A surface that mixes charged side chains, hydrophobic patches and glycine-rich loops poses a difficult problem for a binder, which must cover the nonpolar groups while compensating the polar ones for the water they lose. The site studied here, on a bacterial outer membrane protein beta-barrel domain-containing protein, was of this kind, and the binder was a nanobody. All structures and effects on binding came from computation, not from experiment.

Target sequence: MMTRAPLALALLALLASADPAGAQAKPRPRPAPQSRSIQIGGYAMFGQFNFAAIDTFDAVLGRTSGPIFGGGATVGLPFGGLFVDIGAWRFKQDGERVIVVNNEVFPLGIPLTVTIIPVEYTAGWKFLRGRSRLVPYVGAGMTSFGYKETSTFAGAGEDVEDRFNGYHVMGGIEFKVMRWLGVGGEFAWTTIPDSIGTGGVSETFNETDLGGTSFRARITIGR

Starting nanobody: QVQLQESGGGLVQPGGSLRLSCAASGLTLSTYYASWYRQAPGKERELVATTNLSGSNTQYADSVKGRFTISRDNAKNTVSLQMNSLKPEDTAVYYCNLPERLGIDGPEYWGQGTQVTVSS

Predicted structure:
């Protein structure tokens, strides 16, 4: 078995080297001691999450994706471009319970709200940190999906919660508008393997991964 | 090891009543929604009634509303369906069903069914 994940990271690294170069008559300043200082930022993010379990969530929610909103903290460590990050975001959409009979999906008319709150722990590398206003980055880490179903049909205390663990990889680009303010976009691929598919709707569609892909915009404040 | 056993079916005249019962073993019934389905010869299986974990909320197919009542006794691990004012079109095999706990995932359970025949 062979992975192709390094190809995506290599393409991001090529984009990160796109500084305009030219002949210089003056010496460049020595790289700032940012690689030896801690940089701390807080961010808000918003975007779209797309389920890997597209048939399952299409059946239950009538959609395979939805908006997300969240935030977190990011810390640039004093070792080159190394950073760590903790973030969380929320997906929330209404739908209804369904039953599958003879491979056909029938709505039960029982309302259902799906709320997913991932917590993401990321380590990665920022390219050109302290040397360019355009800072490409890549990262990978662990993801913990808090999954909750609520319903007006449920009685008090009847809501269902579970937590599923997996991992993610991501890449993005931050533009430093100011030294204390950045904006950026990122893509993440999240896998929560063998989290579903044990019965009912998800087993019928042979879908086992609660994860998916997301595109996120970030606004980061800090130094 | 989970089993659902239906009982209480039989032959009844139009306008009569029957009470179906579903006994669950191998699980704690109070952690599951419960439903009754039916399937007439040559037709698709259809939902008849559903109730939440406590029995505080119920939902019925339009064709049985006002005539059928779903109930549950979590202490006895049973679900019941009281069927009144029966009509010939209610003739079917009736199945007890426990839907998956999550709306997207989890095992669901079906009984073997009990025959209800409404005929003069």

Residues were numbered sequentially along each chain, without an antibody numbering scheme. Each variant was made from and compared with the reference, the best design up to that point.

T50M, in CDR2, was predicted to be deleterious, and the starting design remained the reference. Methionine lay against target I110 and F153 just as threonine had, so its extra length found no new partner. Contacts shifted elsewhere, with binder N52 gaining a hydrogen bond to target E158 and binder S54 losing one, but no clear cause emerged.

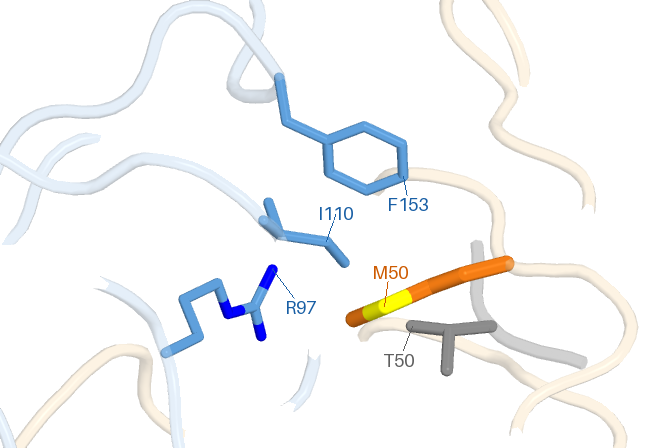
T50M beside target R97, I110 and F153, with the old side chain in gray, the new one in orange and target residues in blue. Here and below, any dashes link polar atoms that lie close in one sampled model; the discussion ignores those that don't recur across predictions.

Q59N+L102Y left predicted binding essentially unchanged and was not retained. In CDR2, where glutamine had only grazed the target, asparagine hydrogen-bonded to the backbone of target G109 and rested against F153. In CDR3, tyrosine gained a hydrogen bond to target D162 but gave up leucine's contact with Y147. The gains and the loss may have offset each other.

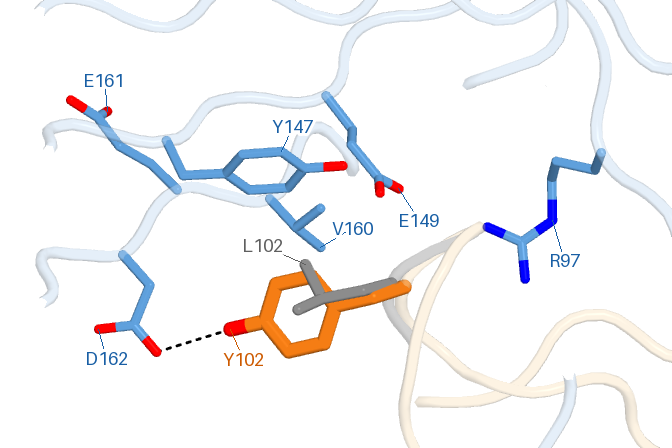
L102Y among target Y147, E149, V160 and D162.

With Q59D, predicted binding was reduced, so glutamine stayed. Aspartate touched target F153 but lacked the bond to the target G109 backbone that asparagine had formed. A carboxylate cannot donate a hydrogen bond as an amide can, and its charge may have been poorly accommodated beside a hydrophobic patch. Binder Y33 also lost contact with target F153.

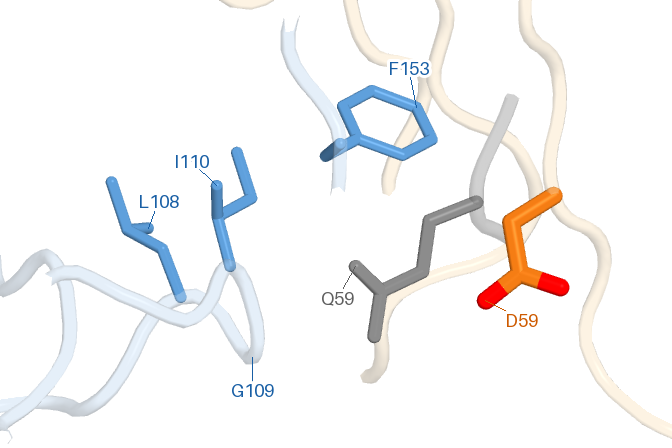
Q59D near target L108, G109, I110 and F153.

L53A+E100G+L102H was predicted to stabilize the complex and became the reference. Alanine in CDR2 preserved leucine's contacts with target E158. Glycine in CDR3 kept a main-chain hydrogen bond to target R97, while shedding glutamate's contacts with G200 and V201. Histidine stayed against target V160 and exchanged packing with Y147 and E149 for a hydrogen bond to D162. Removing a negative charge and adding a donor plausibly suited this acid-rich site, although no single replacement could be credited.

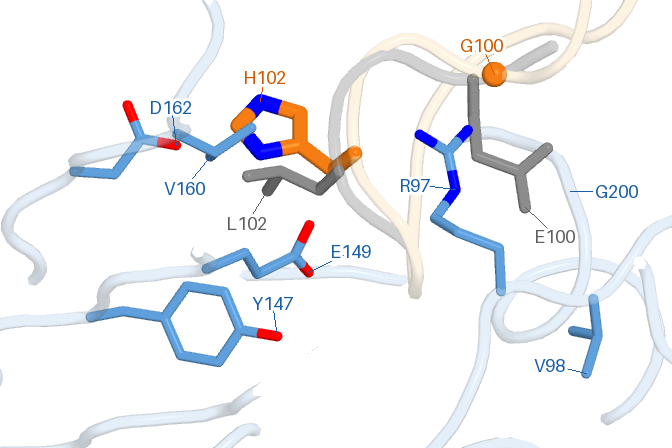
L102H and E100G with target R97, Y147, E149, V160, D162 and G200.

Y33F+S54Y+G106N was predicted to be strongly deleterious and was discarded. Binder S54, in CDR2, had bonded to target E158 through both backbone and hydroxyl, whereas tyrosine merely brushed target A156. Phenylalanine in CDR1 lost contact with target F153, and asparagine in CDR3 kept the backbone bond to target G200 but not that to G199. Losing the small donor beside a carboxylate was a likely cost, though framework contacts with target I99 and L108 also disappeared.

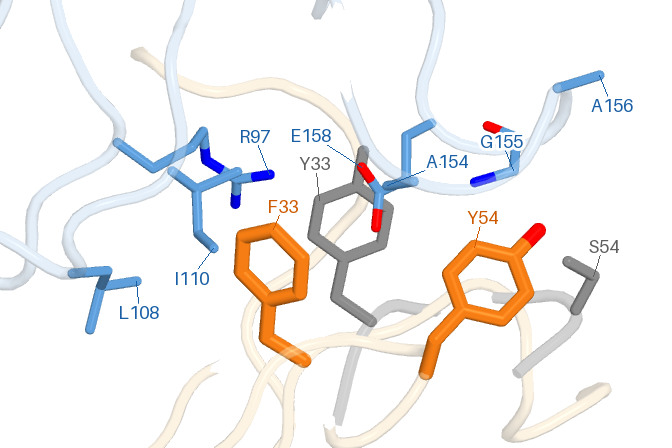
Y33F and S54Y near target R97, I110, A156 and E158.

Predicted binding improved with L29F+P99Q, and both replacements were carried forward. Binder position 29, in CDR1, made no lasting contact with the target before or after. At the base of CDR3, proline had leaned on target L108; glutamine instead hydrogen-bonded to target R97 and the backbone of V98. Further along the loop, binder R101 reached the backbone of target G157, and binder H102 engaged target Y147 and E149. These contacts pointed to glutamine as the likelier contributor, without excluding an indirect effect of phenylalanine.

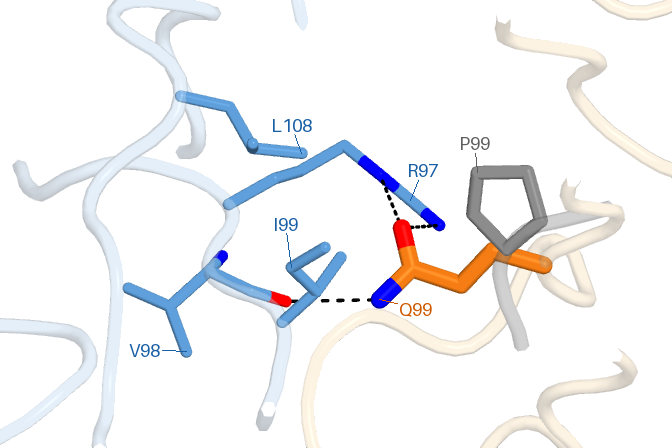
P99Q beside target R97, V98, I99 and L108.

Y33A+A53L was predicted to destabilize the complex, and the reference stood. The ring of binder Y33 had lain against target R97 and F153, neither of which alanine could reach. The restored leucine at binder position 53 added nothing to the existing contacts with target E158. Loss of the aromatic surface, a good partner for both guanidinium and phenyl groups, was the simplest explanation.

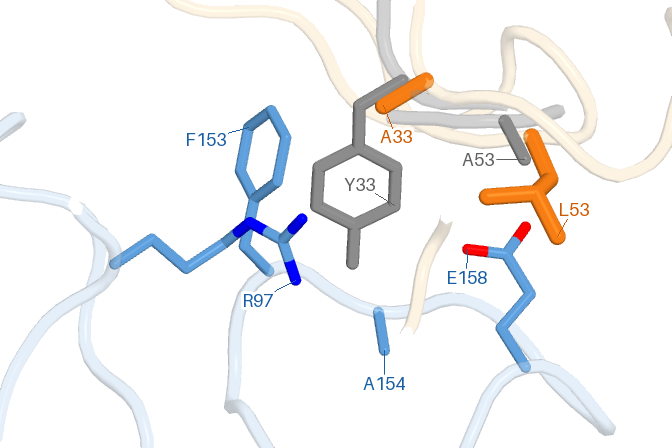
Y33A and A53L with target R97, F153, A154 and E158.

The CDR3 replacement D105H was predicted to be neutral and was not adopted. Aspartate had hydrogen-bonded to the backbone of target G197, T198 and G199 and to the hydroxyls of T198 and S202, a typical setting for an anion. Histidine retained contact with target I196 but replaced this network with a main-chain bond to G199. New contacts between binder E108 and target V100 may have compensated, but the contacts did not fully explain the tolerance.

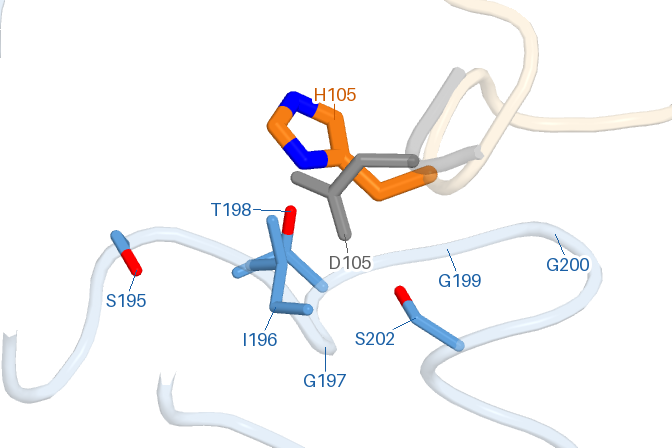
D105H against target I196, G197, T198, G199 and S202.

T58K made no appreciable difference to predicted binding, and threonine was kept. Either side chain at this CDR2 position only skirted target F153, so the added charge apparently had little to interact with.

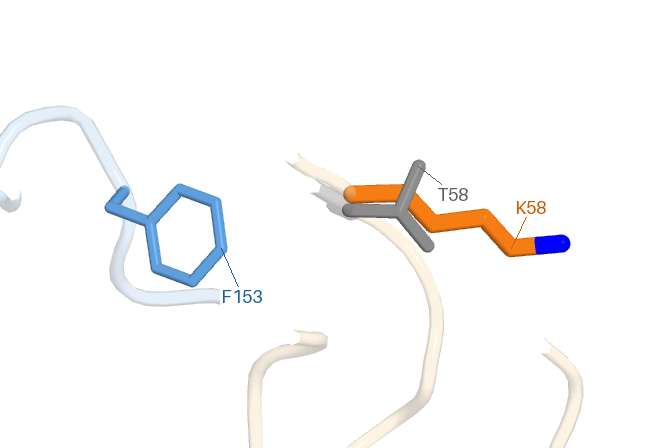
T58K near target F153.

For R101T+G103Y+D105M, all in CDR3, predicted binding was sharply reduced, and none was retained. Threonine kept the main-chain bond to target R97 but lost arginine's contacts with G157 and E158. Methionine could not reproduce aspartate's side-chain bonds to the target's glycine-rich loop. Tyrosine made extensive new contacts, with target V60, R97, V98, L112 and V201, yet placing a ring where there had been no side chain may have crowded the interface. These possible costs could not be separated here.

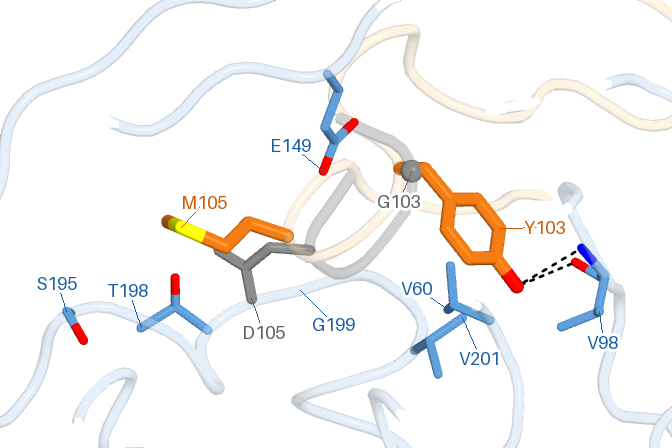
D105M and G103Y among target V60, V98, E149, T198, G199 and V201.

I104K+D105E was predicted to destabilize the complex greatly and was set aside. Binder I104 had occupied a largely hydrophobic pocket formed by target T56, F57, V60, Y147 and I196. Lysine lost touch with T56, F57 and V60, probably because its charge was ill suited to that nonpolar wall. The longer glutamate kept hydrogen bonds to the backbone of target G197 and T198 but lost those to the hydroxyls of T198 and S202.

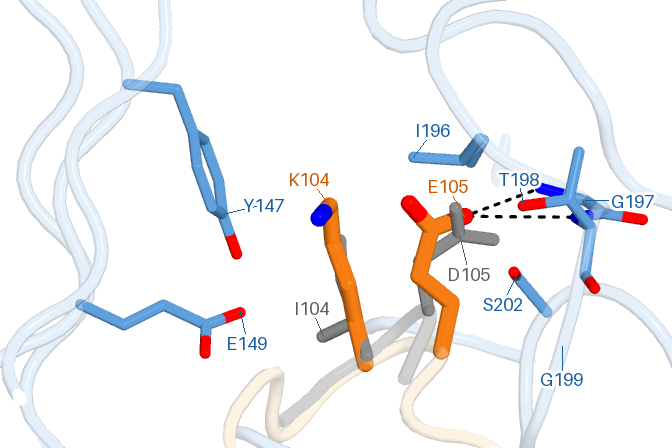
I104K and D105E with target Y147, E149, I196, G197, T198 and S202.

Y33F+I104P was predicted to be neutral, leaving the reference as it was. Phenylalanine matched tyrosine's contacts with target R97 and F153, suggesting that the ring mattered more than the hydroxyl and that the earlier penalty of Y33F+S54Y+G106N owed more to its other replacements. Proline touched less of the pocket than isoleucine, but it still presented a nonpolar surface to target F57 and V60 and kept main-chain bonding to S202.

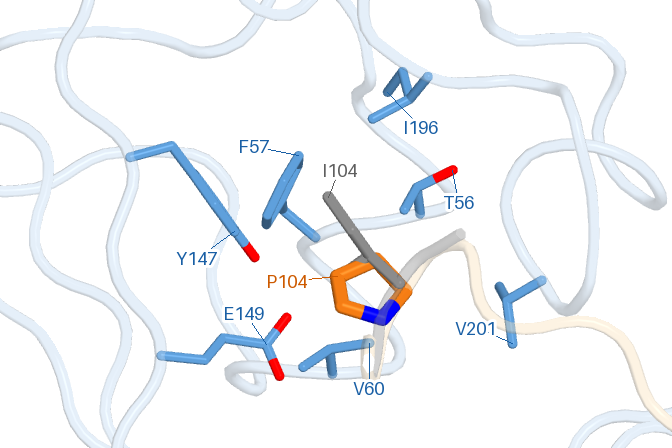
I104P among target T56, F57, V60, Y147 and I196.

T50M, now made in the current reference, was predicted to be beneficial and was carried forward. This time methionine reached target L108 as well as I110 and F153, covering more of the hydrophobic patch than threonine. Binder Y33 also gained a hydrogen bond to target E158, and binder E108 engaged target V100. One possible reason for the reversal was that binder P99 had since been replaced, leaving target L108 available, but the other intervening replacements could also have contributed.

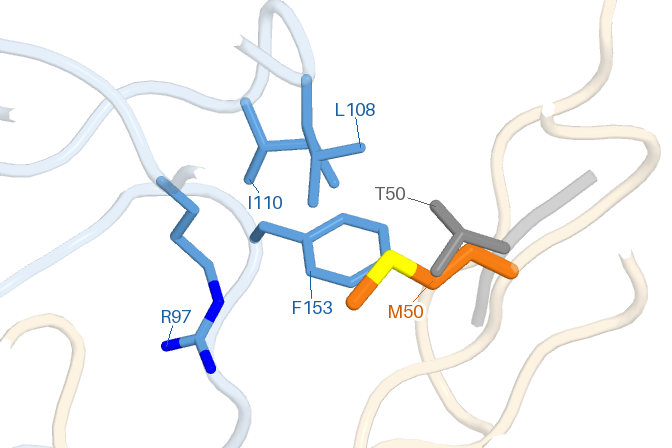
T50M with target R97, L108, I110 and F153.

G103Y alone greatly reduced predicted binding, and glycine was retained. The ring added contacts with target R97 and L112 while the main-chain bond to E149 survived. However, binder R101 lost its backbone bond to target R97, and binder M50 parted from target L108. The bulky side chain appeared to fit only by disturbing its surroundings, which suggested that it had also contributed to the penalty of R101T+G103Y+D105M.

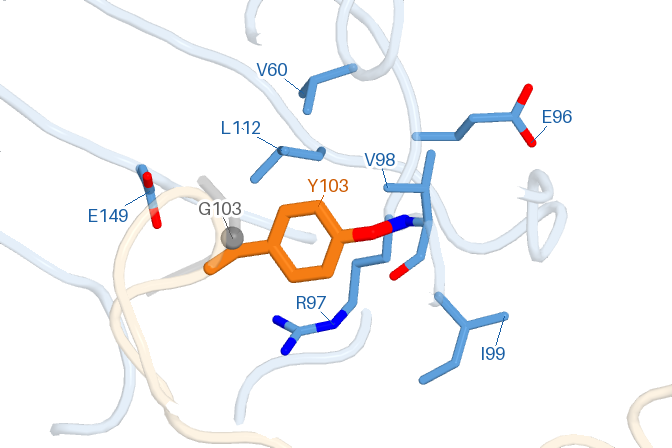
G103Y near target V60, R97, V98, L112 and E149.

N57L+G100Q was predicted to be deleterious and was not kept. Leucine in CDR2 still touched target F153 but could not supply asparagine's hydrogen bond to its backbone. Glutamine in CDR3 offered only the main-chain bond to target R97 that glycine had already made. Binder Y33 and N52 also lost hydrogen bonds to target E158, so a weakened polar network was a plausible cause, though either replacement might have been responsible.

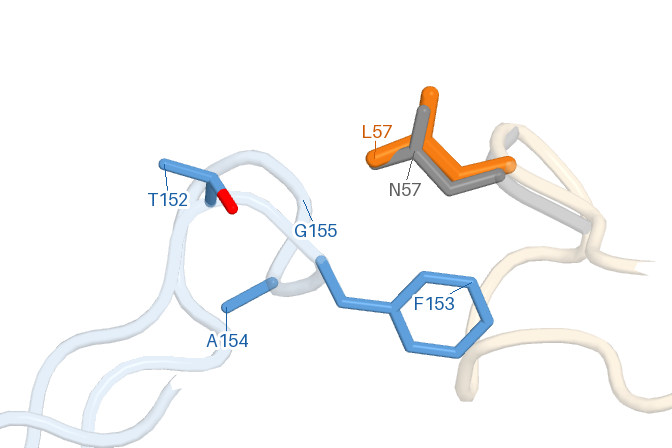
N57L beside target T152, F153, A154 and G155.

With I104V, predicted binding was about unchanged, and isoleucine stayed. Valine, shorter by a methylene group, no longer reached target Y147 or I196, but it preserved contact with T56, F57 and V60 and the main-chain bonds to E149 and S202. Together with the proline and lysine variants, this suggested that nonpolar contact with target F57 and V60 mattered more than filling the pocket completely.

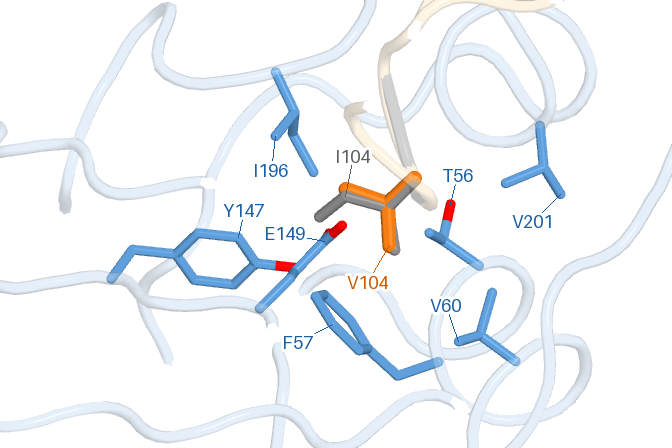
I104V among target T56, F57, V60, Y147 and I196.

The best design overall carried L29F+T50M+L53A+P99Q+E100G+L102H. Its predicted binding was greatly improved over that of the starting nanobody, and its interface was modelled with confidence.

Final nanobody: QVQLQESGGGLVQPGGSLRLSCAASGLTFSTYYASWYRQAPGKERELVAMTNASGSNTQYADSVKGRFTISRDNAKNTVSLQMNSLKPEDTAVYYCNLQGRHGIDGPEYWGQGTQVTVSS

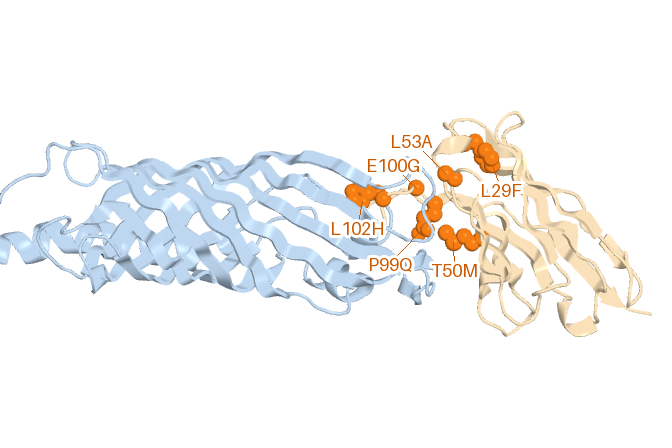
The whole final complex, with the target in pale blue, the binder in pale orange and the side chains that differ from the start as orange spheres.

Taken together, the predictions favored a binder whose CDR3 lay close enough to the target to hydrogen-bond through its main chain. In that loop they favored glycine at 103 and a nonpolar side chain at 104, facing target F57 and V60. Glutamine at binder position 99, bonding to target R97 and V98, glycine at binder position 100, and histidine at 102, bonding to target E149 and D162, all belonged to beneficial combinations, though none was tested alone. Binder D105 complemented the target's glycine-rich loop, but histidine was tolerated there.

Outside CDR3, the predictions favored an aromatic ring at binder position 33 against target R97 and F153, and small polar side chains at binder positions 52, 54 and 57 for target E158 and the backbone of F153. Methionine at binder position 50 was favored only in the setting where it also reached target L108. Framework residues Y37, R45 and W110 covered target I99 and V101 but were never varied. The changes to avoid, on the same predicted evidence, were bulk at binder position 103 and a carboxylate at 59 and, less certainly because they came in combinations, a charge at 104, a large ring at 54, loss of the ring at 33 and loss of the amide at 57.